# Side-chain recognition between a minibinder and a YjbR family protein

The surface covered by the binder consisted mainly of β-strands and neighbouring loops, where aromatic and aliphatic side chains lay among polar and charged ones. It belonged to a YjbR family protein from the Terrabacteria group, and the binder was a helical miniprotein of 85 residues.

Target sequence: MSEHSKVTVDEAILAPVRAICLAYPEAIETETFGAPTFQVRSKNFAMLHQPEGRTAVWCKAPPGAQAAYVTSEPDRYYAPPYLGPKGWVAAWLDPERTPDWDEIAAIIDESYRLVAPKRLVARLDSE

Starting binder sequence: SEEDAEELEKLMEKHPKVREKLYRKYGYYVDKEGNVLDENGKIMVSKDFDKLLALLMTILYIKSKHGITVKELLEDFKKIEEESQ

Backbone model:
Amino acid sequence: MSEHSKVTVDEAILAPVRAICLAYPEAIETETFGAPTFQVRSKNFAMLHQPEGRTAVWCKAPPGAQAAYVTSEPDRYYAPPYLGPKGWVAAWLDPERTPDWDEIAAIIDESYRLVAPKRLVARLDSE
Amino acid sequence: SEEDAEELEKLMEKHPKVREKLYRKYGYYVDKEGNVLDENGKIMVSKDFDKLLALLMTILYIKSKHGITVKELLEDFKKIEEESQ
Repeated sequence: MSEHSKVTVDEAILAPVRAICLAYPEAIETETFGAPTFQVRSKNFAMLHQPEGRTAVWCKAPPGAQAAYVTSEPDRYYAPPYLGPKGWVAAWLDPERTPDWDEIAAIIDESYRLVAPKRLVARLDSE
Repeated sequence: SEEDAEELEKLMEKHPKVREKLYRKYGYYVDKEGNVLDENGKIMVSKDFDKLLALLMTILYIKSKHGITVKELLEDFKKIEEESQ
């Protein structure tokens, strides 16, 4: 990754990811090795990655959910390298694959709920 | 391979001084607070970042940027570890 890669994420992808992620309590956007990363209390719940010019979001998944997503829709979801064994799932966001943004929002919601402090999750449920 | 990545992960957790030497070989530095910095002092991974995730993301980025395999990175780690004896 080089200096020119700082503008590689298509705004058509980044804008809806930001809209979903930054709506959560205490969610912030940061960078990890130049890639947009969304955190709550220093825990990542969504990270953008661009393997081979494609864009995906990586999220923590509940037990069993990664396998369910990947086996039922392998063209949309994959187990990311090294993080897959740790329960993370990746969703492709390229426009030509017509992402299911409702399902992506659900995956991000599940990830936030797994990593955020219980007090913030409870606040989310009371609203 | 994922087996090599798991072995490297465990070695990096167990041997933080060797890990820091490996990072320096690839142009990354660990400050006194535990942040991972590039050569310009920019924080690439915060000290508050999930520890395991930080290790795995750093492996992925070094692999991608330098065009090397996890096996080669694991071999580099072991060489540095032996030289640290």

All structures and changes in binding described here were computed, not measured. Each mutant was made from the best design so far, called the incumbent, and compared with it. Substitutions were carried forward only when a mutant became the incumbent.

## The binder's loop and third helix

The first mutant changed Lys42 to Tyr in the binder's loop, where the lysine only grazed target Glu31. As a result, predicted affinity decreased. The mutant could not be placed reliably on the target, so no contacts were available to explain the loss.

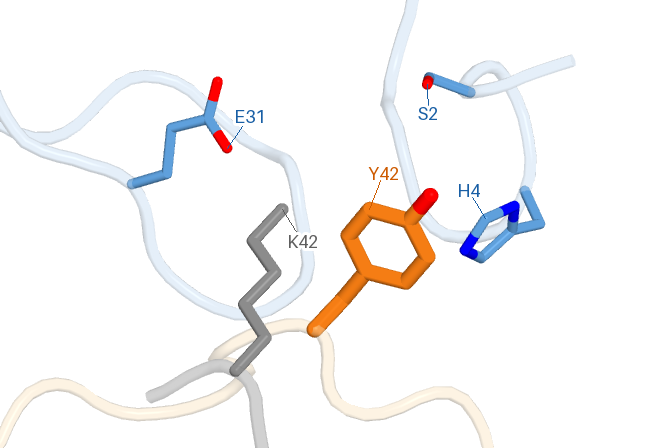
Lys42 to Tyr near target Ser2, His4 and Glu31, with the old side chain gray, the new one orange and target residues blue. Each close-up shows one of several predicted models, with close polar atoms joined by dashes; the text goes by what most predictions agree on, which may be fewer bonds.

Met57 to Ser altered a helix 3 residue that rested against target Thr32 and Met47. With this substitution, modelled binding appeared greatly diminished. No dependable bound arrangement emerged. A small, polar serine probably could not cover the surface that methionine had occupied.

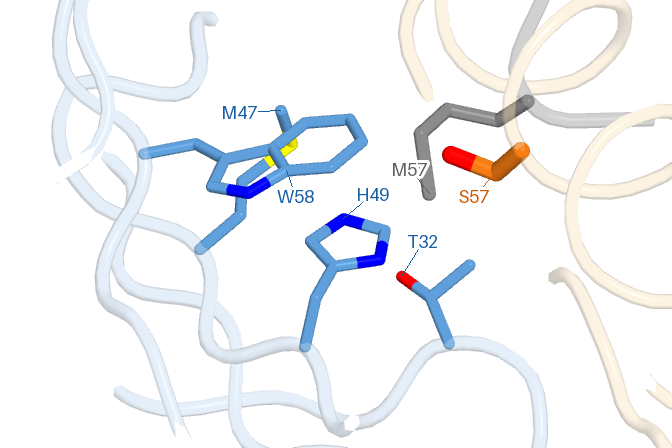
Met57 to Ser among target Thr32, Met47, His49 and Trp58.

Met44 to Trp was combined with Leu56 to Tyr. In the loop, Met44 lay against target Phe33 and shared a backbone hydrogen bond with it, while Leu56 in helix 3 met target Tyr82, Leu83 and Lys86. Much weaker binding was computed for the pair. The geometry of the complex was uncertain; either larger ring might have crowded the interface.

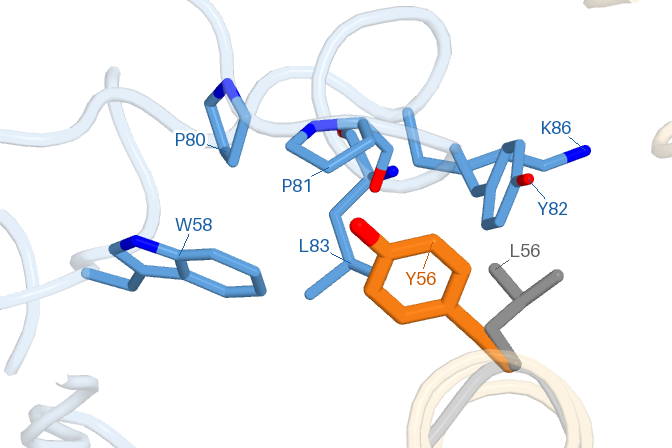
Leu56 to Tyr, laid onto the earlier design's pose, near target Tyr82, Leu83 and Lys86.

Met57 to Leu again replaced the side chain lying on target Thr32 and Met47. Its predicted effect on binding was roughly null, and the starting design remained the incumbent. Leucine only brushed those residues and target Phe33, His49 and Trp58. Binder Tyr61 gained packing and a hydrogen bond with target His49, while binder Leu53 lost target Met47, so gains and losses may have cancelled.

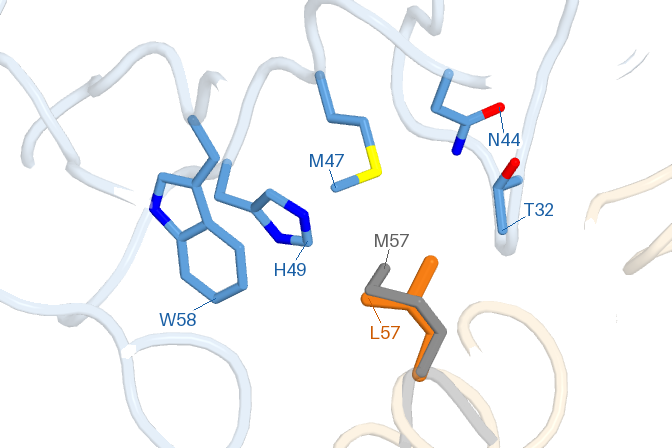
Met57 to Leu among target Thr32, Met47, His49 and Trp58.

Val45 to Met lengthened a loop side chain that touched target Phe33. The substitution helped predicted binding, and this mutant became the incumbent. Methionine kept the Phe33 contact, and its flexible chain may have fitted the ring better. Elsewhere, binder Met57 exchanged target Thr32 for Leu83, binder Asp50 lost its salt bridge to target Lys43, and binder Leu52 left target Lys86, so the contacts did not clearly explain the gain.

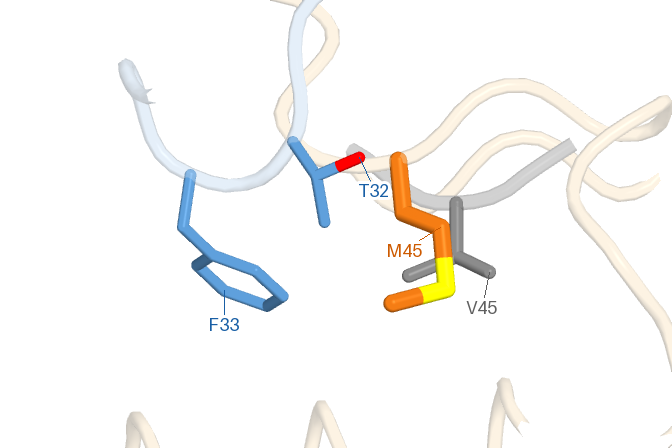
Val45 to Met beside target Thr32 and Phe33.

## Around target Thr32, Lys43 and Asn44

Met45 to Phe and Phe49 to His came together in the loop, where Met45 touched target Phe33 and Phe49 lay across target Thr32 and Asn44. The model indicated that binding would probably be severely compromised. It gave no trustworthy placement. A rigid ring at 45 or a smaller, more polar one at 49 could have been responsible.

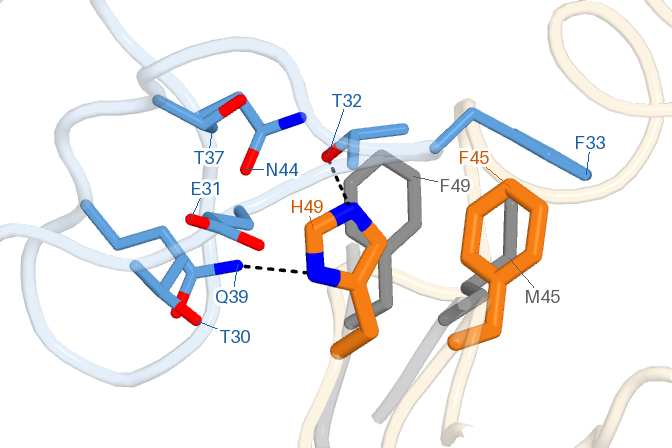
Met45 to Phe and Phe49 to His near target Thr32, Phe33 and Asn44.

Phe49 to Leu, made alone, removed the ring that covered target Thr32 and Asn44. Predicted affinity fell as a result. The bound arrangement was unresolved, but the loss suggested that hydrophobicity alone was insufficient here and that a broad, flat side chain suited these strands better.

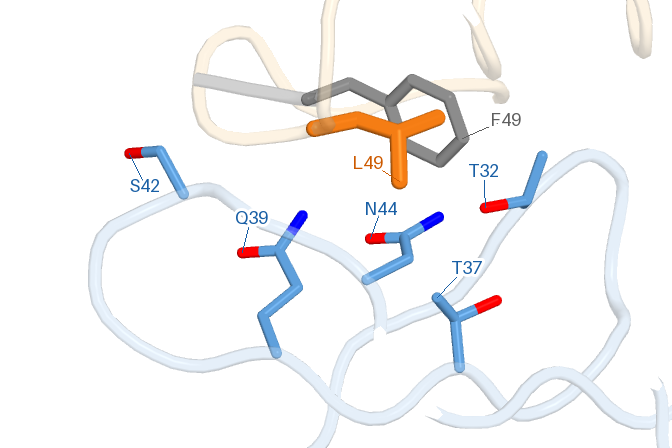
Phe49 to Leu near target Thr32, Thr37, Gln39 and Asn44.

Leu52 to Glu placed an acid just before helix 3, where leucine no longer had a persistent target contact. In its presence, modelled binding appeared greatly enhanced, and the mutant became the incumbent, carrying Met45 and Glu52. The glutamate formed a salt bridge with target Lys43, and binder Asp50 regained its own. Binder Asp48 added a backbone hydrogen bond to target Gln39, and binder Met45 reached target Thr32. Replacing an idle hydrophobic group with a complementary charge probably helped to seat the whole loop.

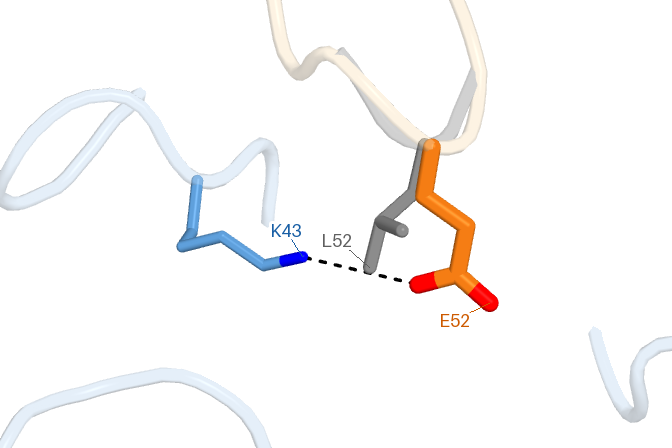
Leu52 to Glu beside target Lys43.

Met57 to Leu recurred in this new background, where the methionine contacted target Met47, Trp58 and Leu83. Much weaker binding was computed. Leucine kept Met47 and Leu83 but lost Trp58, and the loop gave up its new contacts from Met45 and Asp48. The shorter, branched side chain may have lacked the reach that this arrangement required, although it had been tolerated in the starting design.

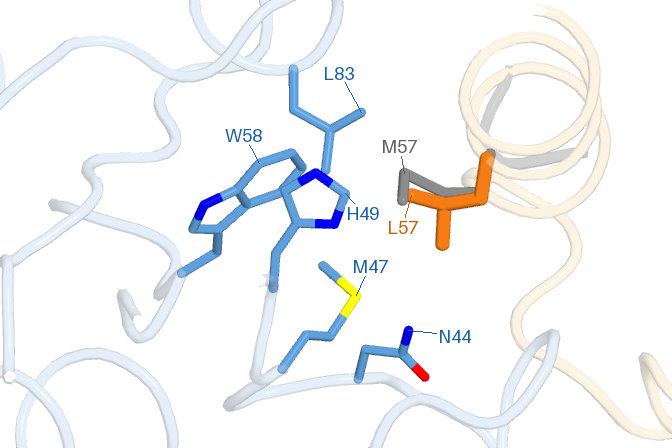
Met57 to Leu among target Met47, Trp58 and Leu83.

Phe49 to Asp was paired with Glu52 to Leu, replacing both the ring on target Thr32 and Asn44 and an acid paired with target Lys43. The predicted effect was strongly unfavorable. Asp49 only skimmed target Gln39 and Ser42, Leu52 found no lasting partner, and binder Asp50 lost its salt bridge. Both substitutions probably contributed, and an acid at 49 did not appear to stand in for one at 52.

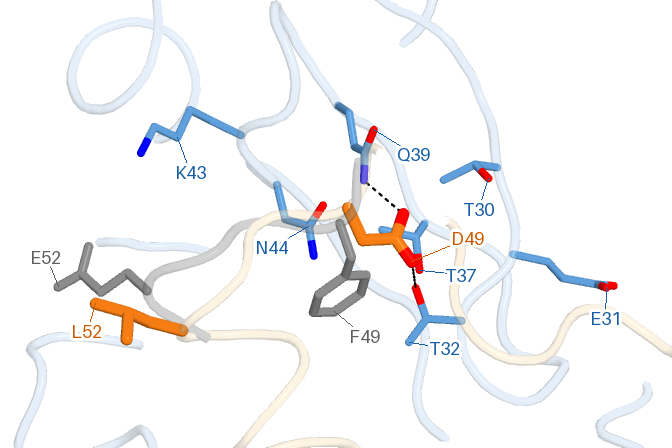
Phe49 to Asp and Glu52 to Leu near target Thr32, Gln39, Lys43 and Asn44.

Glu2 to Asn accompanied Phe49 to Tyr. In helix 1, Glu2 touched target Tyr82 and Pro85 and hydrogen-bonded to the Tyr82 backbone; Phe49 still covered target Thr32 and Asn44. The pair helped computed binding, and both substitutions passed into the new incumbent. Asn2 reproduced the glutamate's contacts, whereas Tyr49 kept the ring packing and added a hydrogen bond to Asn44. That bond was a plausible source of the gain, although neither substitution was tested alone.

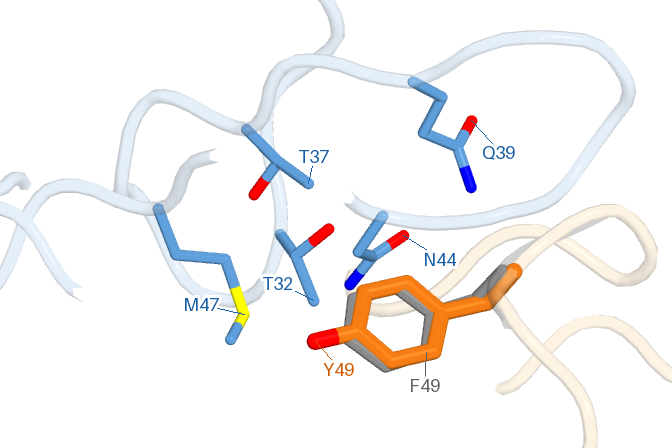
Phe49 to Tyr near target Thr32, Gln39 and Asn44.

## Target Phe33 and the adjoining strands

Met44 to Ile changed the loop residue that held target Phe33 through both packing and a backbone hydrogen bond. The prediction was that binding would probably be compromised. Isoleucine kept only a glancing contact, the hydrogen bond disappeared, and binder Tyr28 also lost Phe33. Branching close to the backbone may have disturbed the local fit that unbranched methionine allowed.

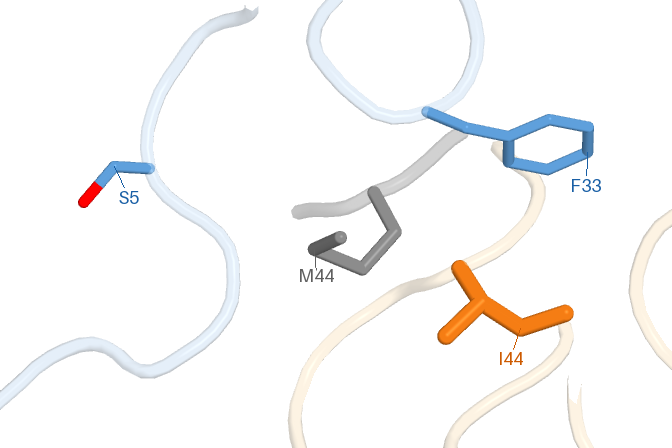
Met44 to Ile near target Ser5 and Phe33.

Asp50 to Trp replaced a loop acid that formed a salt bridge with target Lys43 and a hydrogen bond to the backbone of target Asn44. Computed affinity decreased in consequence. Tryptophan lay against target Lys43, Asn44, Trp88 and Val115 and made a backbone hydrogen bond with Ser42, but neither position 50 nor Glu52 now paired its charge with Lys43. Wider packing apparently did not repay the lost polar interactions.

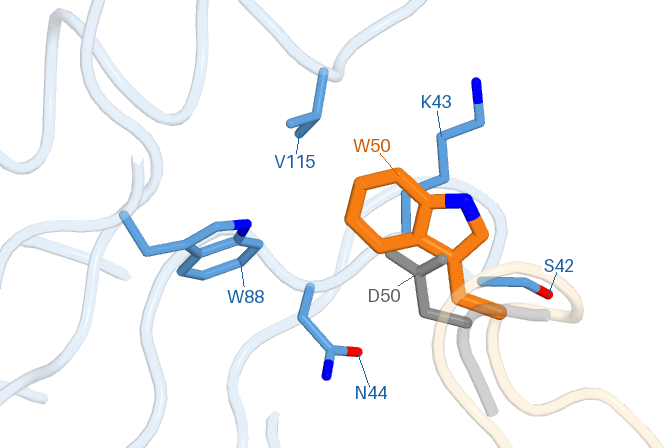
Asp50 to Trp among target Ser42, Lys43, Asn44, Trp88 and Val115.

Asp48 to Gly was made with Leu60 to Arg. Asp48 in the loop formed backbone hydrogen bonds with target Gln39 and Ser42, and Leu60 in helix 3 sat among target His49, Trp58 and Tyr82. The calculation gave far weaker binding. Glycine preserved the hydrogen bonds, but arginine lost His49 and binder Tyr49 slipped off target Thr32. A more flexible loop, a charge in an aromatic hollow, or both could have accounted for the result.

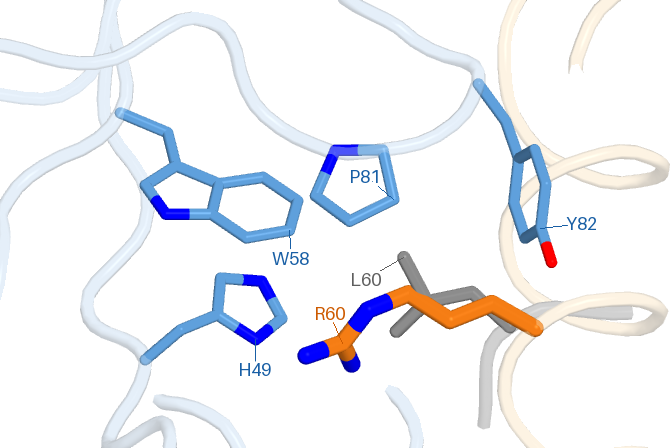
Leu60 to Arg among target His49, Trp58, Pro81 and Tyr82.

Ala5 to Lys and Tyr61 to His affected separate patches: Ala5 in helix 1 touched target Tyr82, and Tyr61 in helix 3 covered target Thr32, Phe33 and Ala35. Their joint effect was predicted to be highly unfavorable. No reliable complex was obtained. Lysine may have been too long for its space, or histidine too small and polar for its patch.

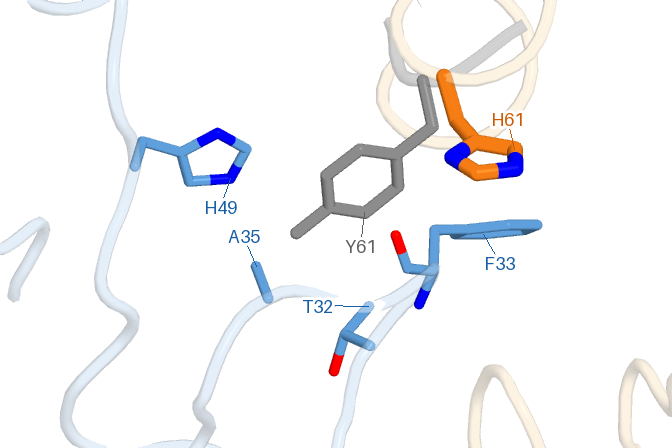
Tyr61 to His near target Thr32, Phe33, Ala35 and His49.

## The margins of the interface

Glu52 to Asp shortened a loop acid paired with target Lys43. This neither helped nor hurt predicted binding appreciably, and the incumbent kept Glu52. Aspartate made the same salt bridge, suggesting that charge mattered more here than exact length.

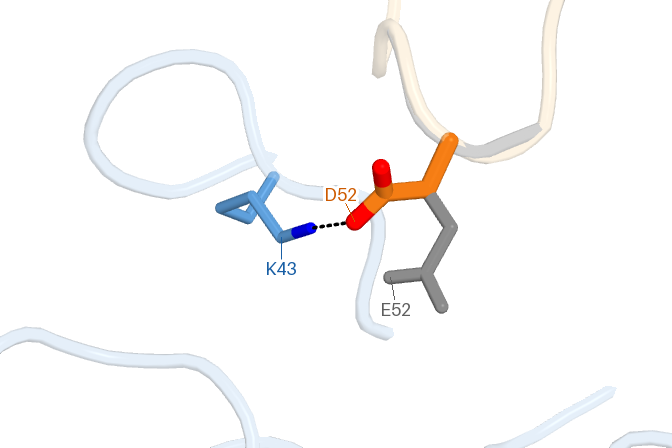
Glu52 to Asp beside target Lys43.

Asp48 to Glu lengthened the loop residue that made backbone hydrogen bonds with target Gln39 and Ser42. By the model's estimate, binding would be essentially untouched, so Asp48 stayed. Glutamate retained those bonds and added another to Ser42. An extra polar contact may have been worth little in competition with water.

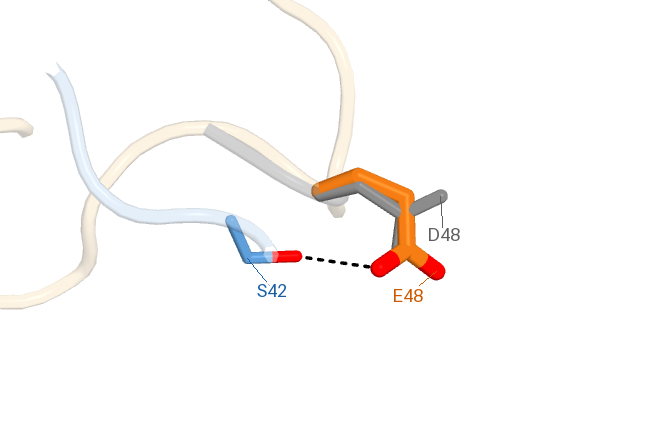
Asp48 to Glu beside target Ser42.

Tyr61 to Leu removed the helix 3 ring that spanned target Thr32, Phe33 and Ala35. As a result, expected affinity decreased. Leucine reached only Phe33, which suggested that this patch called for the breadth of a large aromatic side chain.

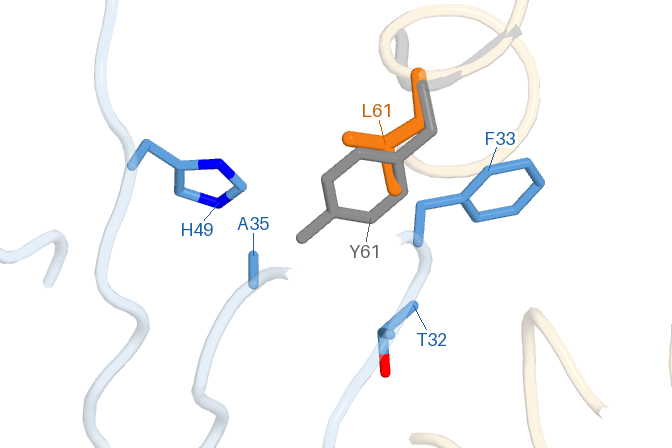
Tyr61 to Leu near target Thr32, Phe33, Ala35 and His49.

Glu9 to Leu changed a helix 1 residue that had paired with target Lys86 in the starting design but had no persistent contact in the incumbent. With leucine present, modelled binding appeared sharply diminished. Leu9 found no steady partner either. Among other shifts, binder Asn2, Asp48 and Leu53 lost contacts with target Pro85, Gln39 and Leu83, respectively. Direct contacts did not explain the loss, though longer-range attraction to Lys86 may have mattered.

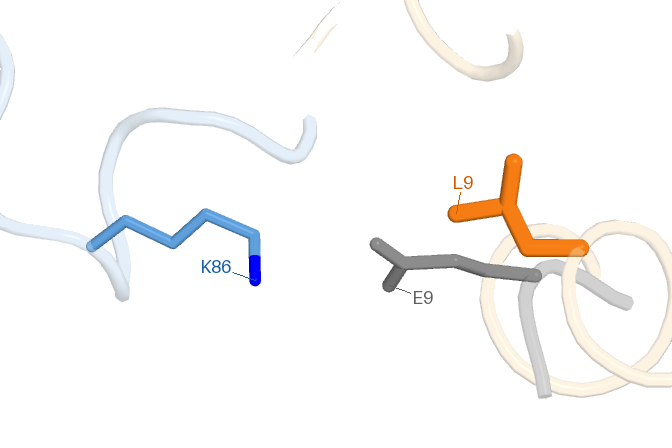
Glu9 to Leu near target Lys86.

## The interface as a whole

The best design overall carried Glu2 to Asn, Val45 to Met, Phe49 to Tyr and Leu52 to Glu. Its predicted binding was far better than that of the starting design, and its interface was modelled with confidence.

Final binder sequence: SNEDAEELEKLMEKHPKVREKLYRKYGYYVDKEGNVLDENGKIMMSKDYDKELALLMTILYIKSKHGITVKELLEDFKKIEEESQ

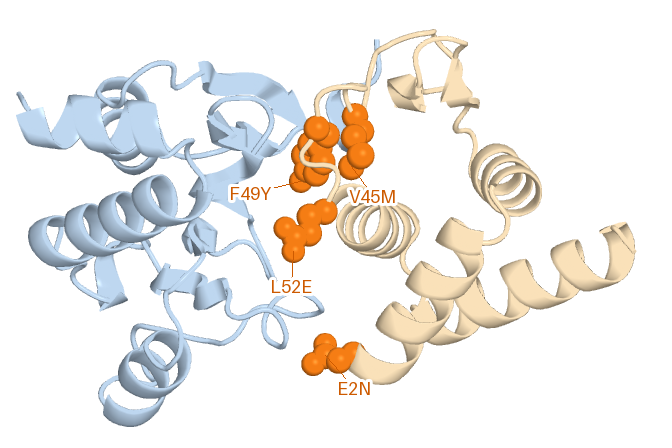
The final complex, with the target pale blue, the binder pale orange and side chains that differ from the start as orange spheres.

The predictions favored a binder that combined hydrophobic packing with a polar anchor. In helix 3, Leu53, Leu56, Met57 and Leu60 together covered target Trp58, Tyr82, Leu83 and Trp88, with methionine the most dependable choice at 57. Around target Phe33, the preferred binder residues were flexible methionines at 44 and 45 and a broad tyrosine at 61. Over target Thr32 and Asn44, position 49 did best with a six-membered aromatic ring. Target Lys43 called for acids at binder positions 50 and 52, with either Glu or Asp serving at 52.

The predictions argued against shortening Met57, branching at 44, trading the rings at 49 or 61 for leucine, and replacing the acids at 50 or 52 with hydrophobic groups. They also favored keeping Glu9 and Lys42, even when those residues made little direct contact. Larger rings at 44, 45 or 56, glycine at 48 and positive charges at 5 or 60 appeared only in unfavorable double mutants, and so remained suspect without being individually excluded.